# Binder mutations at the surface of a bacterial cupin domain

The starting design was a helical minibinder of 79 residues, set against the strands and loops of a bacterial cupin type-2 domain-containing protein.

Target: MNIFENLPHIEQNSEYFHTLFQKENIEIVKILSNDLQNGEWYNQSEDEWVVLLEGEAQLEFTESARELKKGDYLFIPAYTKHRVSRTSSNALWLAVHFKPSSG

Starting binder: NPESMAAAMVRFLEEQPGGRDILANERFADALEGFREREEAGESREELAAALRRIANRFAREFKQNGVSAREFVEAVLQ

This is the structural model for those sequences.
């Protein structure tokens, strides 16, 4: 399997999500974004590590924004309000989610 | 009062067998709250419709696993 191969065609301002791996509290997701504008705000209970493998993007936090280029990665702690405010037409992400333990 | 889009999302799912399991999903609940906030802030119907479709795409697996049509969900909310 190759993360860069067999990418679906998706409409502008949309995203595609594909779970690559899930075991216990870890989920790994491939995300394709096409000219995304004003993406959804998230305030998730999961820690997240994410890398932009292709394209360009802006990641927005409550009081700041960060421009991302191919190869940039970051850790987003649980309950950190964020969104992808825009992407290029070919943005490809790999996201790793760490689910909180039950209880 | 006319029903908000966020209220329509909840109502549609509550009416479906399996829809309550989608509503109980923590990630979906977070997405719904974010959607509600955008609607309350007065974002345009065009922007909210795009967000709704992206949410449906994000949770397509959960919709399928619970026997709920994501297409019908989007259509019902946008009516």
């Amino acid at each position: 399997m190759n993360i860069f191969e067999n990418l679906p065609h998706i409409e502008q301002n949309s995203e595609y999500f594909h779970t690559l791996f899930q075991k216990e509290n870890i989920e790994i997701v491939k995300i394709l974004s096409n000219d995304l504008q004003n993406g959804e705000w998230y305030n998730q209970s999961e820690d997240e590590w994410v890398v932009l493998l292709e394209g360009e993007a802006q990641l927005e936090f409550t009081e700041s924004a960060r421009e991302l280029k191919k190869g940039d990665y970051l850790f987003i702690p649980a309950y950190t309000k964020h969104r992808v405010s825009r992407t290029s037409s070919n943005a490809l992400w790999l996201a790793v989610h760490f689910k909180p333990s039950s209880g | 009062n006319p029903e908000s889009m966020a209220a329509a999302m909840v109502r549609f799912l509550e009416e479906q067998p399996g829809g309550r399991d989608i509503l109980a999903n923590e990630r979906f609940a977070d997405a719904l709250e974010g959607f509600r906030e955008r609607e309350e802030a007065g974002e345009s119907r065009e922007e909210l419709a795009a967000a709704l479709r992206r949410i449906a795409n994000r949770f397509a697996r959960e919709f399928k696993q619970n026997g709920v049509s994501a297409r019908e969900f989007v259509e019902a909310v946008l009516q």

Binder helix 3 lay along the target loop from N38 to E46, while helix 4 reached target E40 and the strand residues from N13 to T19. All structures were predicted, and every effect came from comparing computed interfaces, with nothing measured. Each mutant was built on the incumbent, the best design up to that point.

## 1. Positions 27 and 47

With R to D at position 27 and E to S at position 47, predicted affinity fell sharply. The mutant could not be placed reliably. Binder R27 had formed salt bridges with target E27 and E46, which aspartate would probably repel; binder E47 had only grazed target N38.

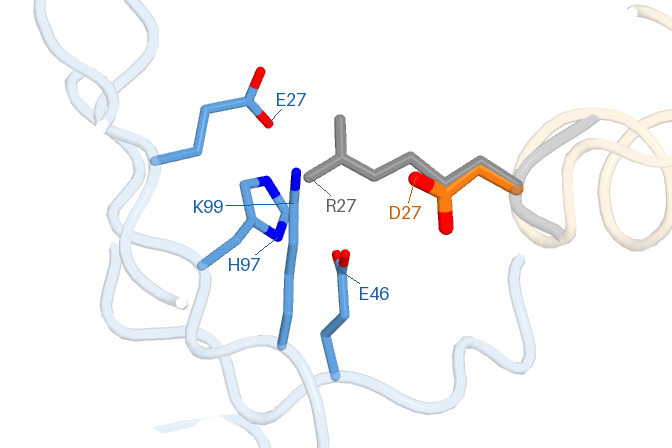
R to D at position 27, overlaid on the earlier pose near target E27, E46 and K99, with the old side chain gray, the new one orange and target residues blue. These views use one predicted model apiece and draw its polar contacts as dashes; the text counts only contacts that most of the models share.

## 2. Positions 56 and 58

A to G at position 56 and R to K at position 58 improved the modelled interface, making this the incumbent. Lysine kept arginine's contacts with target F17 and Y42 and added a hydrogen bond to Y42. Position 56 made no lasting contact, but its contribution could not be separated.

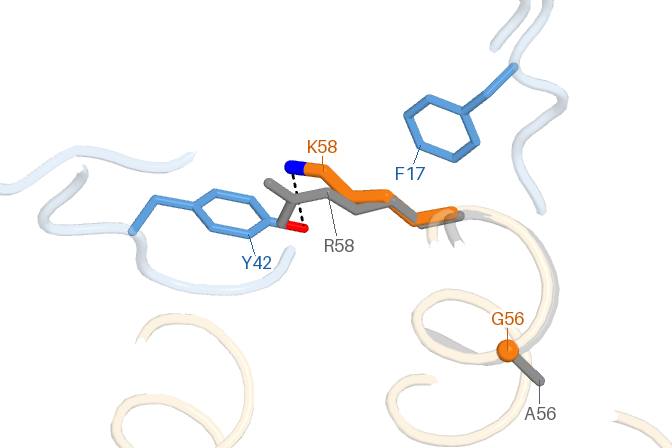
R to K at position 58 and A to G at position 56, with target F17 and Y42.

## 3. Positions 51 and 55

The mutant carrying A to I at position 51 and I to Y at position 55 was predicted to bind far worse. Both original side chains had rested against target E40. Larger ones may have crowded it, though no dependable pose emerged to show this.

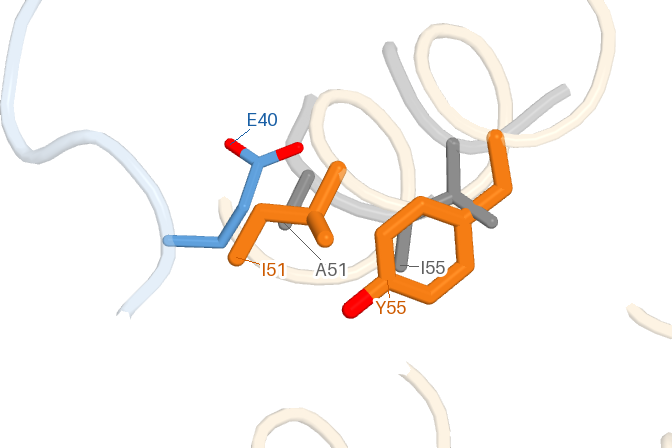
A to I at position 51 and I to Y at position 55, beside target E40.

## 4. Positions 22 and 64

After I to M at position 22 and K to E at position 64, predicted affinity rose, and both mutations were kept. Neither position touched the target consistently. The contacts did not explain the gain: binder K58 lost its hydrogen bond, and binder E62 approached the similarly charged target E27.

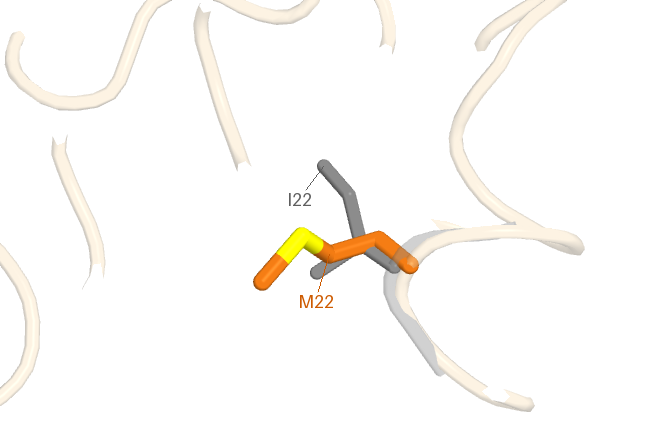
I to M at position 22, with no target residue close enough to draw.

## 5. Positions 26 and 57

Combining E to M at position 26 with N to D at position 57 was computed to be highly unfavorable. The binder's position became uncertain. Methionine could not replace glutamate's hydrogen bond to target S45. Binder N57 had touched target F17 and bonded to the backbone of E15, an acidic neighbor that aspartate may have suited poorly.

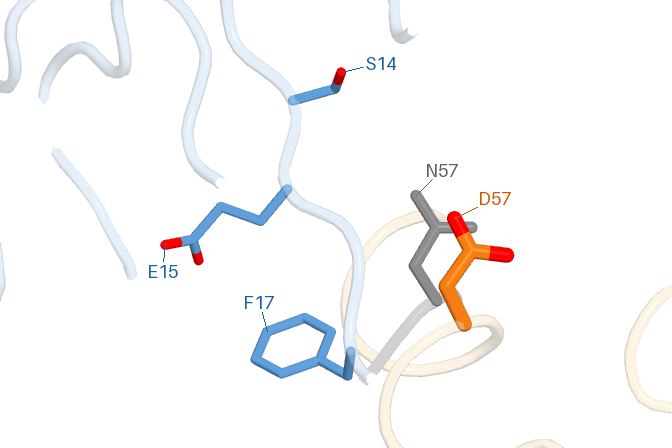
N to D at position 57, near target S14, E15 and F17.

## 6. Positions 26, 54 and 58

E to R at position 26, R to E at position 54 and K to M at position 58 left predicted affinity much lower. No trustworthy pose remained. Binder R54 had hydrogen-bonded to target N13 and N38 and paired with E40, so charge reversal was a plausible cause. The mutations also replaced the binder's partners for target S45 and Y42.

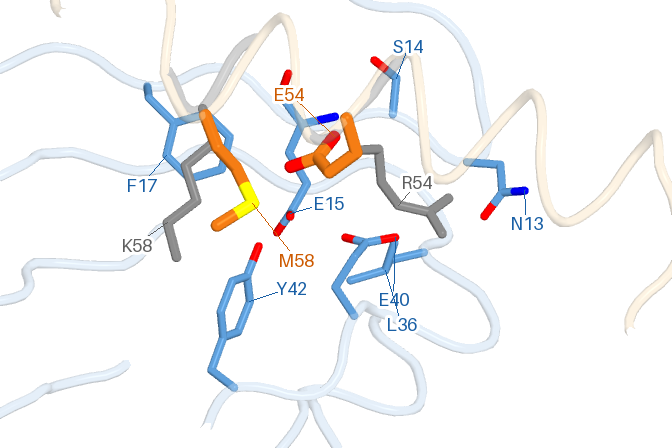
R to E at position 54 and K to M at position 58, overlaid on the earlier pose near target N13, F17, E40 and Y42.

## 7. Positions 54 and 57

With R to Y at position 54 and N to R at position 57, the modelled interface deteriorated severely. The binder adopted a different pose, with both new side chains against target F17 and Y42. Binder R57 bonded to Y42 and took over the E40 salt bridge, but this apparently could not replace R54's hydrogen-bond network.

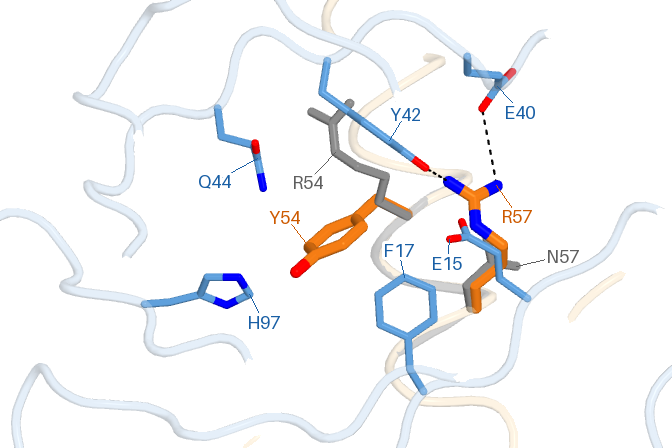
R to Y at position 54 and N to R at position 57, with the old binder overlaid on the new pose near target F17, E40 and Y42.

## 8. Positions 15, 24 and 59

E to A at position 15, A to E at position 24 and F to L at position 59 raised predicted affinity and were carried forward. None contacted the target steadily, so the effect was presumably indirect. Binder D30 gained a hydrogen bond to the backbone of target Q44, and binder E43 replaced E47 in bonding to target N38.

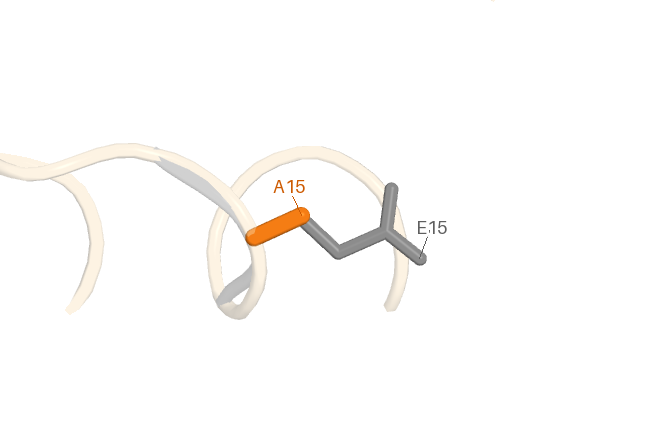
E to A at position 15, with no target residue within drawing range.

## 9. Positions 43 and 58

Predicted affinity, after E to M at position 43 and K to R at position 58, dropped steeply. Methionine in the binder's loop still touched target N38 but lost the hydrogen bond, although arginine gained one to target Y42. Binder D30 also lost its bond to target Q44, and I55 left target E40.

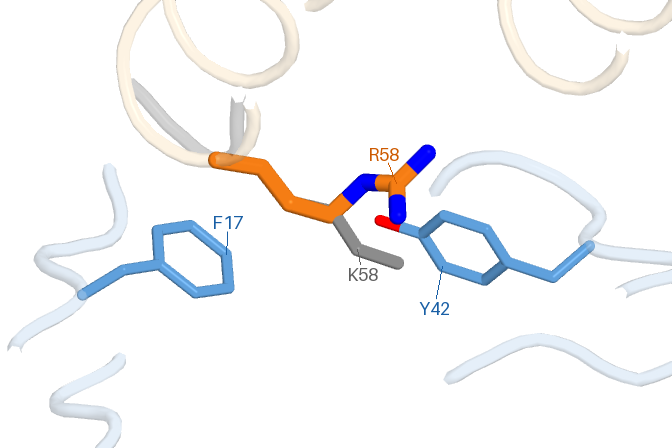
K to R at position 58, with target F17 and Y42.

## 10. Positions 27 and 47

R to W at position 27 with E to D at position 47 was predicted to bind worse. Tryptophan lay against target Y42, Q44, E46 and H97, but this apparently did not compensate for the lost salt bridges. Aspartate made no lasting contact, and binder E37 separated from target K81.

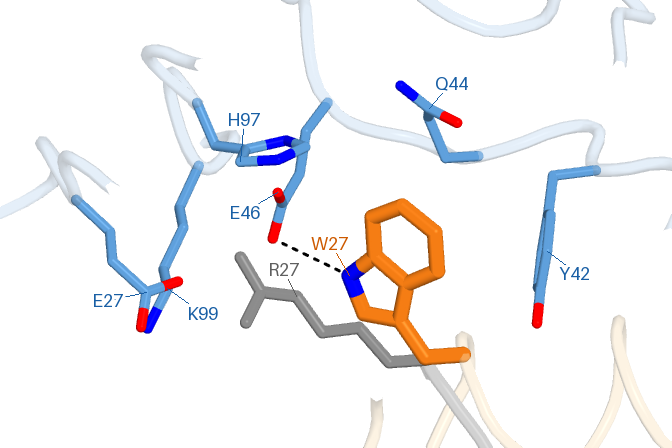
R to W at position 27, among target E27, Y42, Q44, E46 and H97.

## 11. Positions 26, 30 and 34

E to I at position 26, D to E at position 30 and G to A at position 34 were together computed to be strongly unfavorable. Isoleucine lost the hydrogen bond to target S45. Binder E30 bonded there instead, giving up aspartate's backbone bonds to target N43 and Q44, perhaps because it was too long. Position 34 still only brushed target W41.

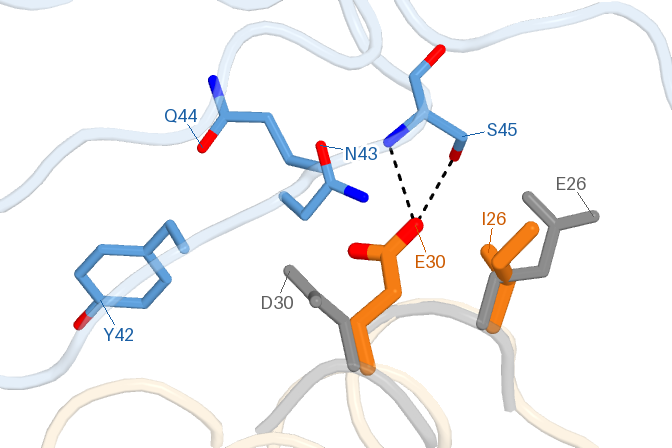
D to E at position 30 and E to I at position 26, along target Y42, N43, Q44 and S45.

## 12. Positions 30 and 51

Under D to A at position 30 and A to R at position 51, the modelled interface deteriorated greatly. Alanine lost all of aspartate's contacts. Binder R51 engaged target N38 and E40, but binder R38 lost those same partners, suggesting an exchange with little net benefit. The salt bridge to target K81 also disappeared.

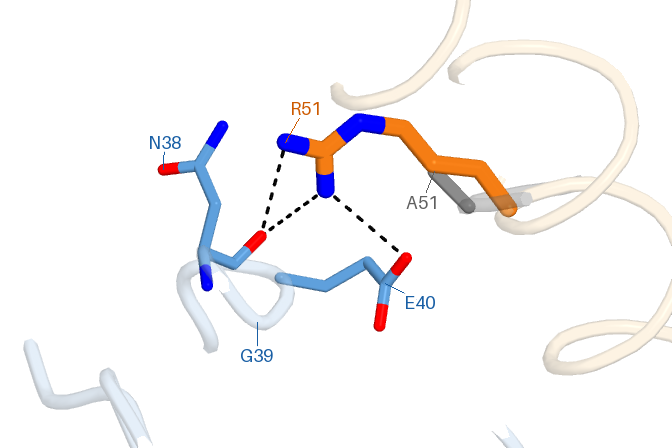
A to R at position 51, beside target N38, G39 and E40.

## 13. Positions 38 and 58

R to H at position 38 and K to R at position 58 left predicted affinity essentially unchanged, and the incumbent stayed. Histidine traded bonds to target N38 and E40 for close contact with E40 and W41. Arginine still lay against target F17 and Y42. Its tolerance here suggested that methionine at position 43 had been the larger problem in mutant 9.

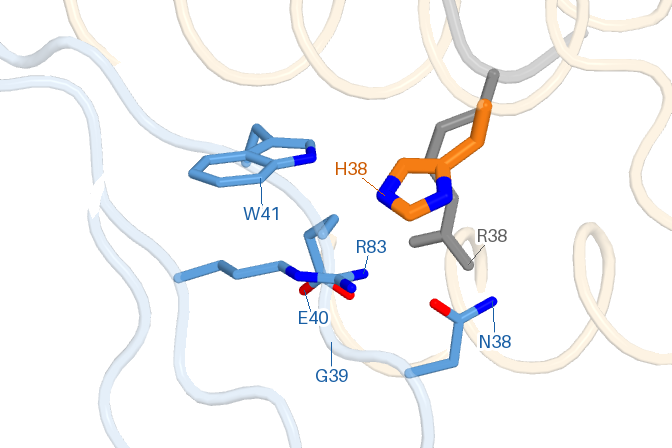
R to H at position 38, near target N38, E40 and W41.

## 14. Positions 30 and 38

D to L at position 30 and R to T at position 38 gave much lower predicted affinity. Leucine touched target Q44 and S45 but could not accept backbone hydrogen bonds, and threonine scarcely reached target E40 and W41. New bonds elsewhere, to target Y79 and N13, apparently fell short of compensating.

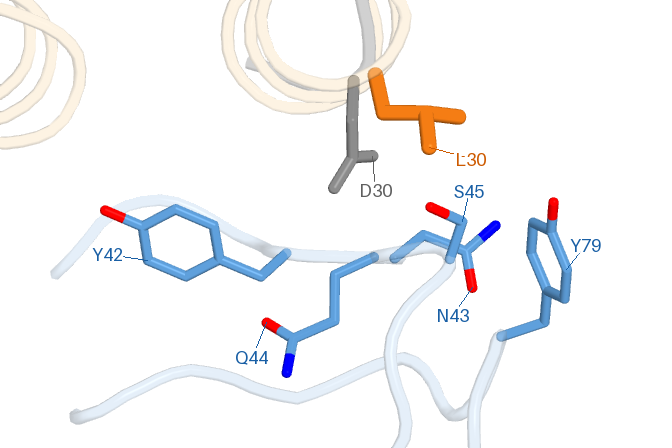
D to L at position 30, near target N43, Q44, S45 and Y79.

## 15. Positions 37, 54 and 61

With E to F at position 37, R to H at position 54 and R to H at position 61, the binder was predicted to bind much worse. Its placement was unreliable. Phenylalanine could not pair with target K81, and the shorter, mostly neutral histidines probably could not reproduce R54's network or R61's bonds to target T19 and Q22.

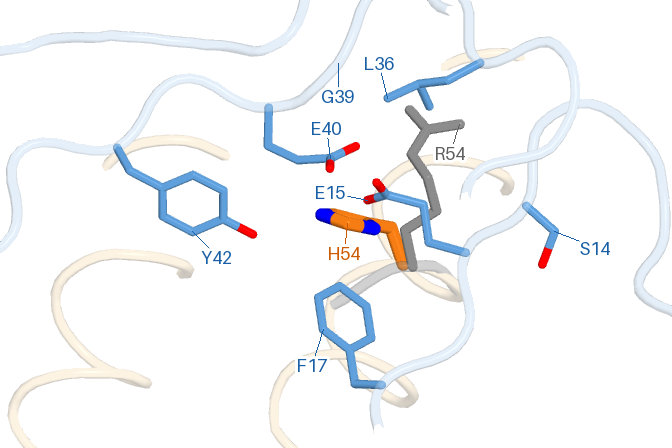
R to H at position 54, overlaid on the earlier pose near target S14, E15, L36 and E40.

## 16. Positions 57 and 58

N to Q at position 57 and K to L at position 58 made predicted affinity fall heavily. No convincing pose was found. Glutamine may have overshot the backbone of target E15, or branched, uncharged leucine may have fitted target F17 and Y42 less well than lysine.

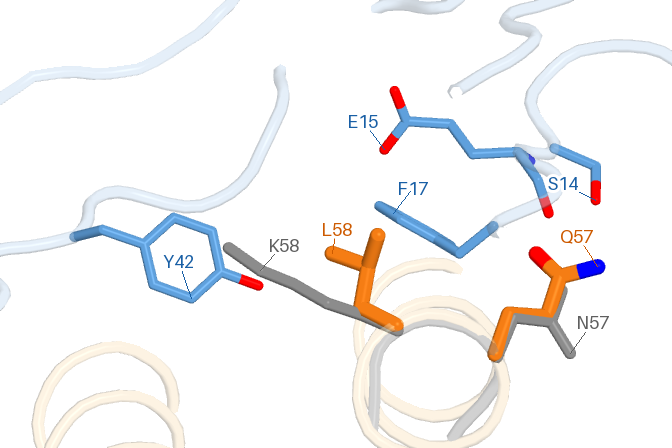
N to Q at position 57 and K to L at position 58, overlaid on the earlier pose near target E15, F17 and Y42.

## 17. Positions 27 and 54

The pairing of R to K at position 27 and R to Q at position 54 was computed to be very unfavorable. The pose was again uncertain. Lysine preserved the charge facing target E27 and E46, whereas glutamine could not form a salt bridge with target E40. That pointed to position 54, although neither mutation was tested alone.

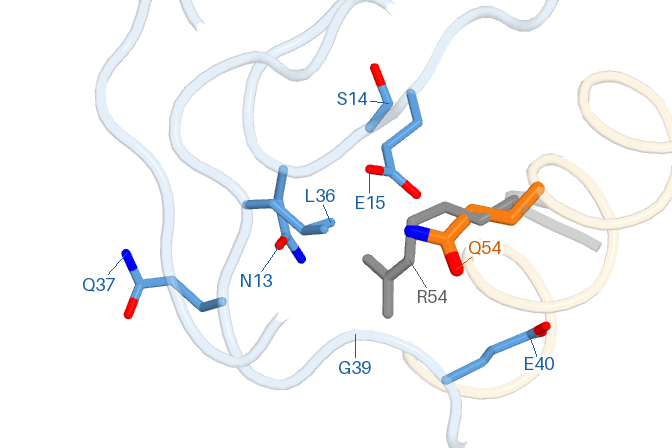
R to Q at position 54, near target N13, S14, L36 and E40.

## What the predictions favor

Mutant 8, which included the mutations of mutants 2 and 4, was the best design. Its interface was modelled with confidence, and its predicted affinity was far above the starting design's.

Final binder: NPESMAAAMVRFLEAQPGGRDMLENERFADALEGFREREEAGESREELAAALRRIGNKLAREFEQNGVSAREFVEAVLQ

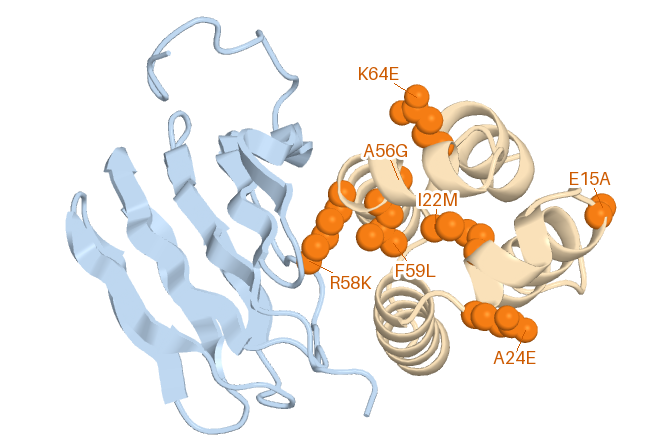
The final complex, with the target pale blue, the binder pale orange and side chains that differ from the start as orange spheres.

The predictions favored binder arginines facing the target's acidic residues: R54 at E40, where it also bonded to N13 and N38, and R27 at E27 and E46. They favored short polar side chains against exposed target backbone, with D30 at N43 and Q44 and N57 at E15. Position 58 suited lysine or arginine, long and positive, against target F17 and Y42.

Around these, the favored design kept binder E26, E37, E43 and R61 as polar partners for target S45, K81, N38 and T19, with A51 and I55 against target E40. Position 38 tolerated histidine in one mutant.

The predictions argued against replacing binder R54, D30 or N57, removing the positive charge at 27 or 58, or enlarging 51 and 55 together. Most retained mutations lay away from the target, making such positions reasonable places to explore. Because mutations always came in groups, each single-position preference remains an inference.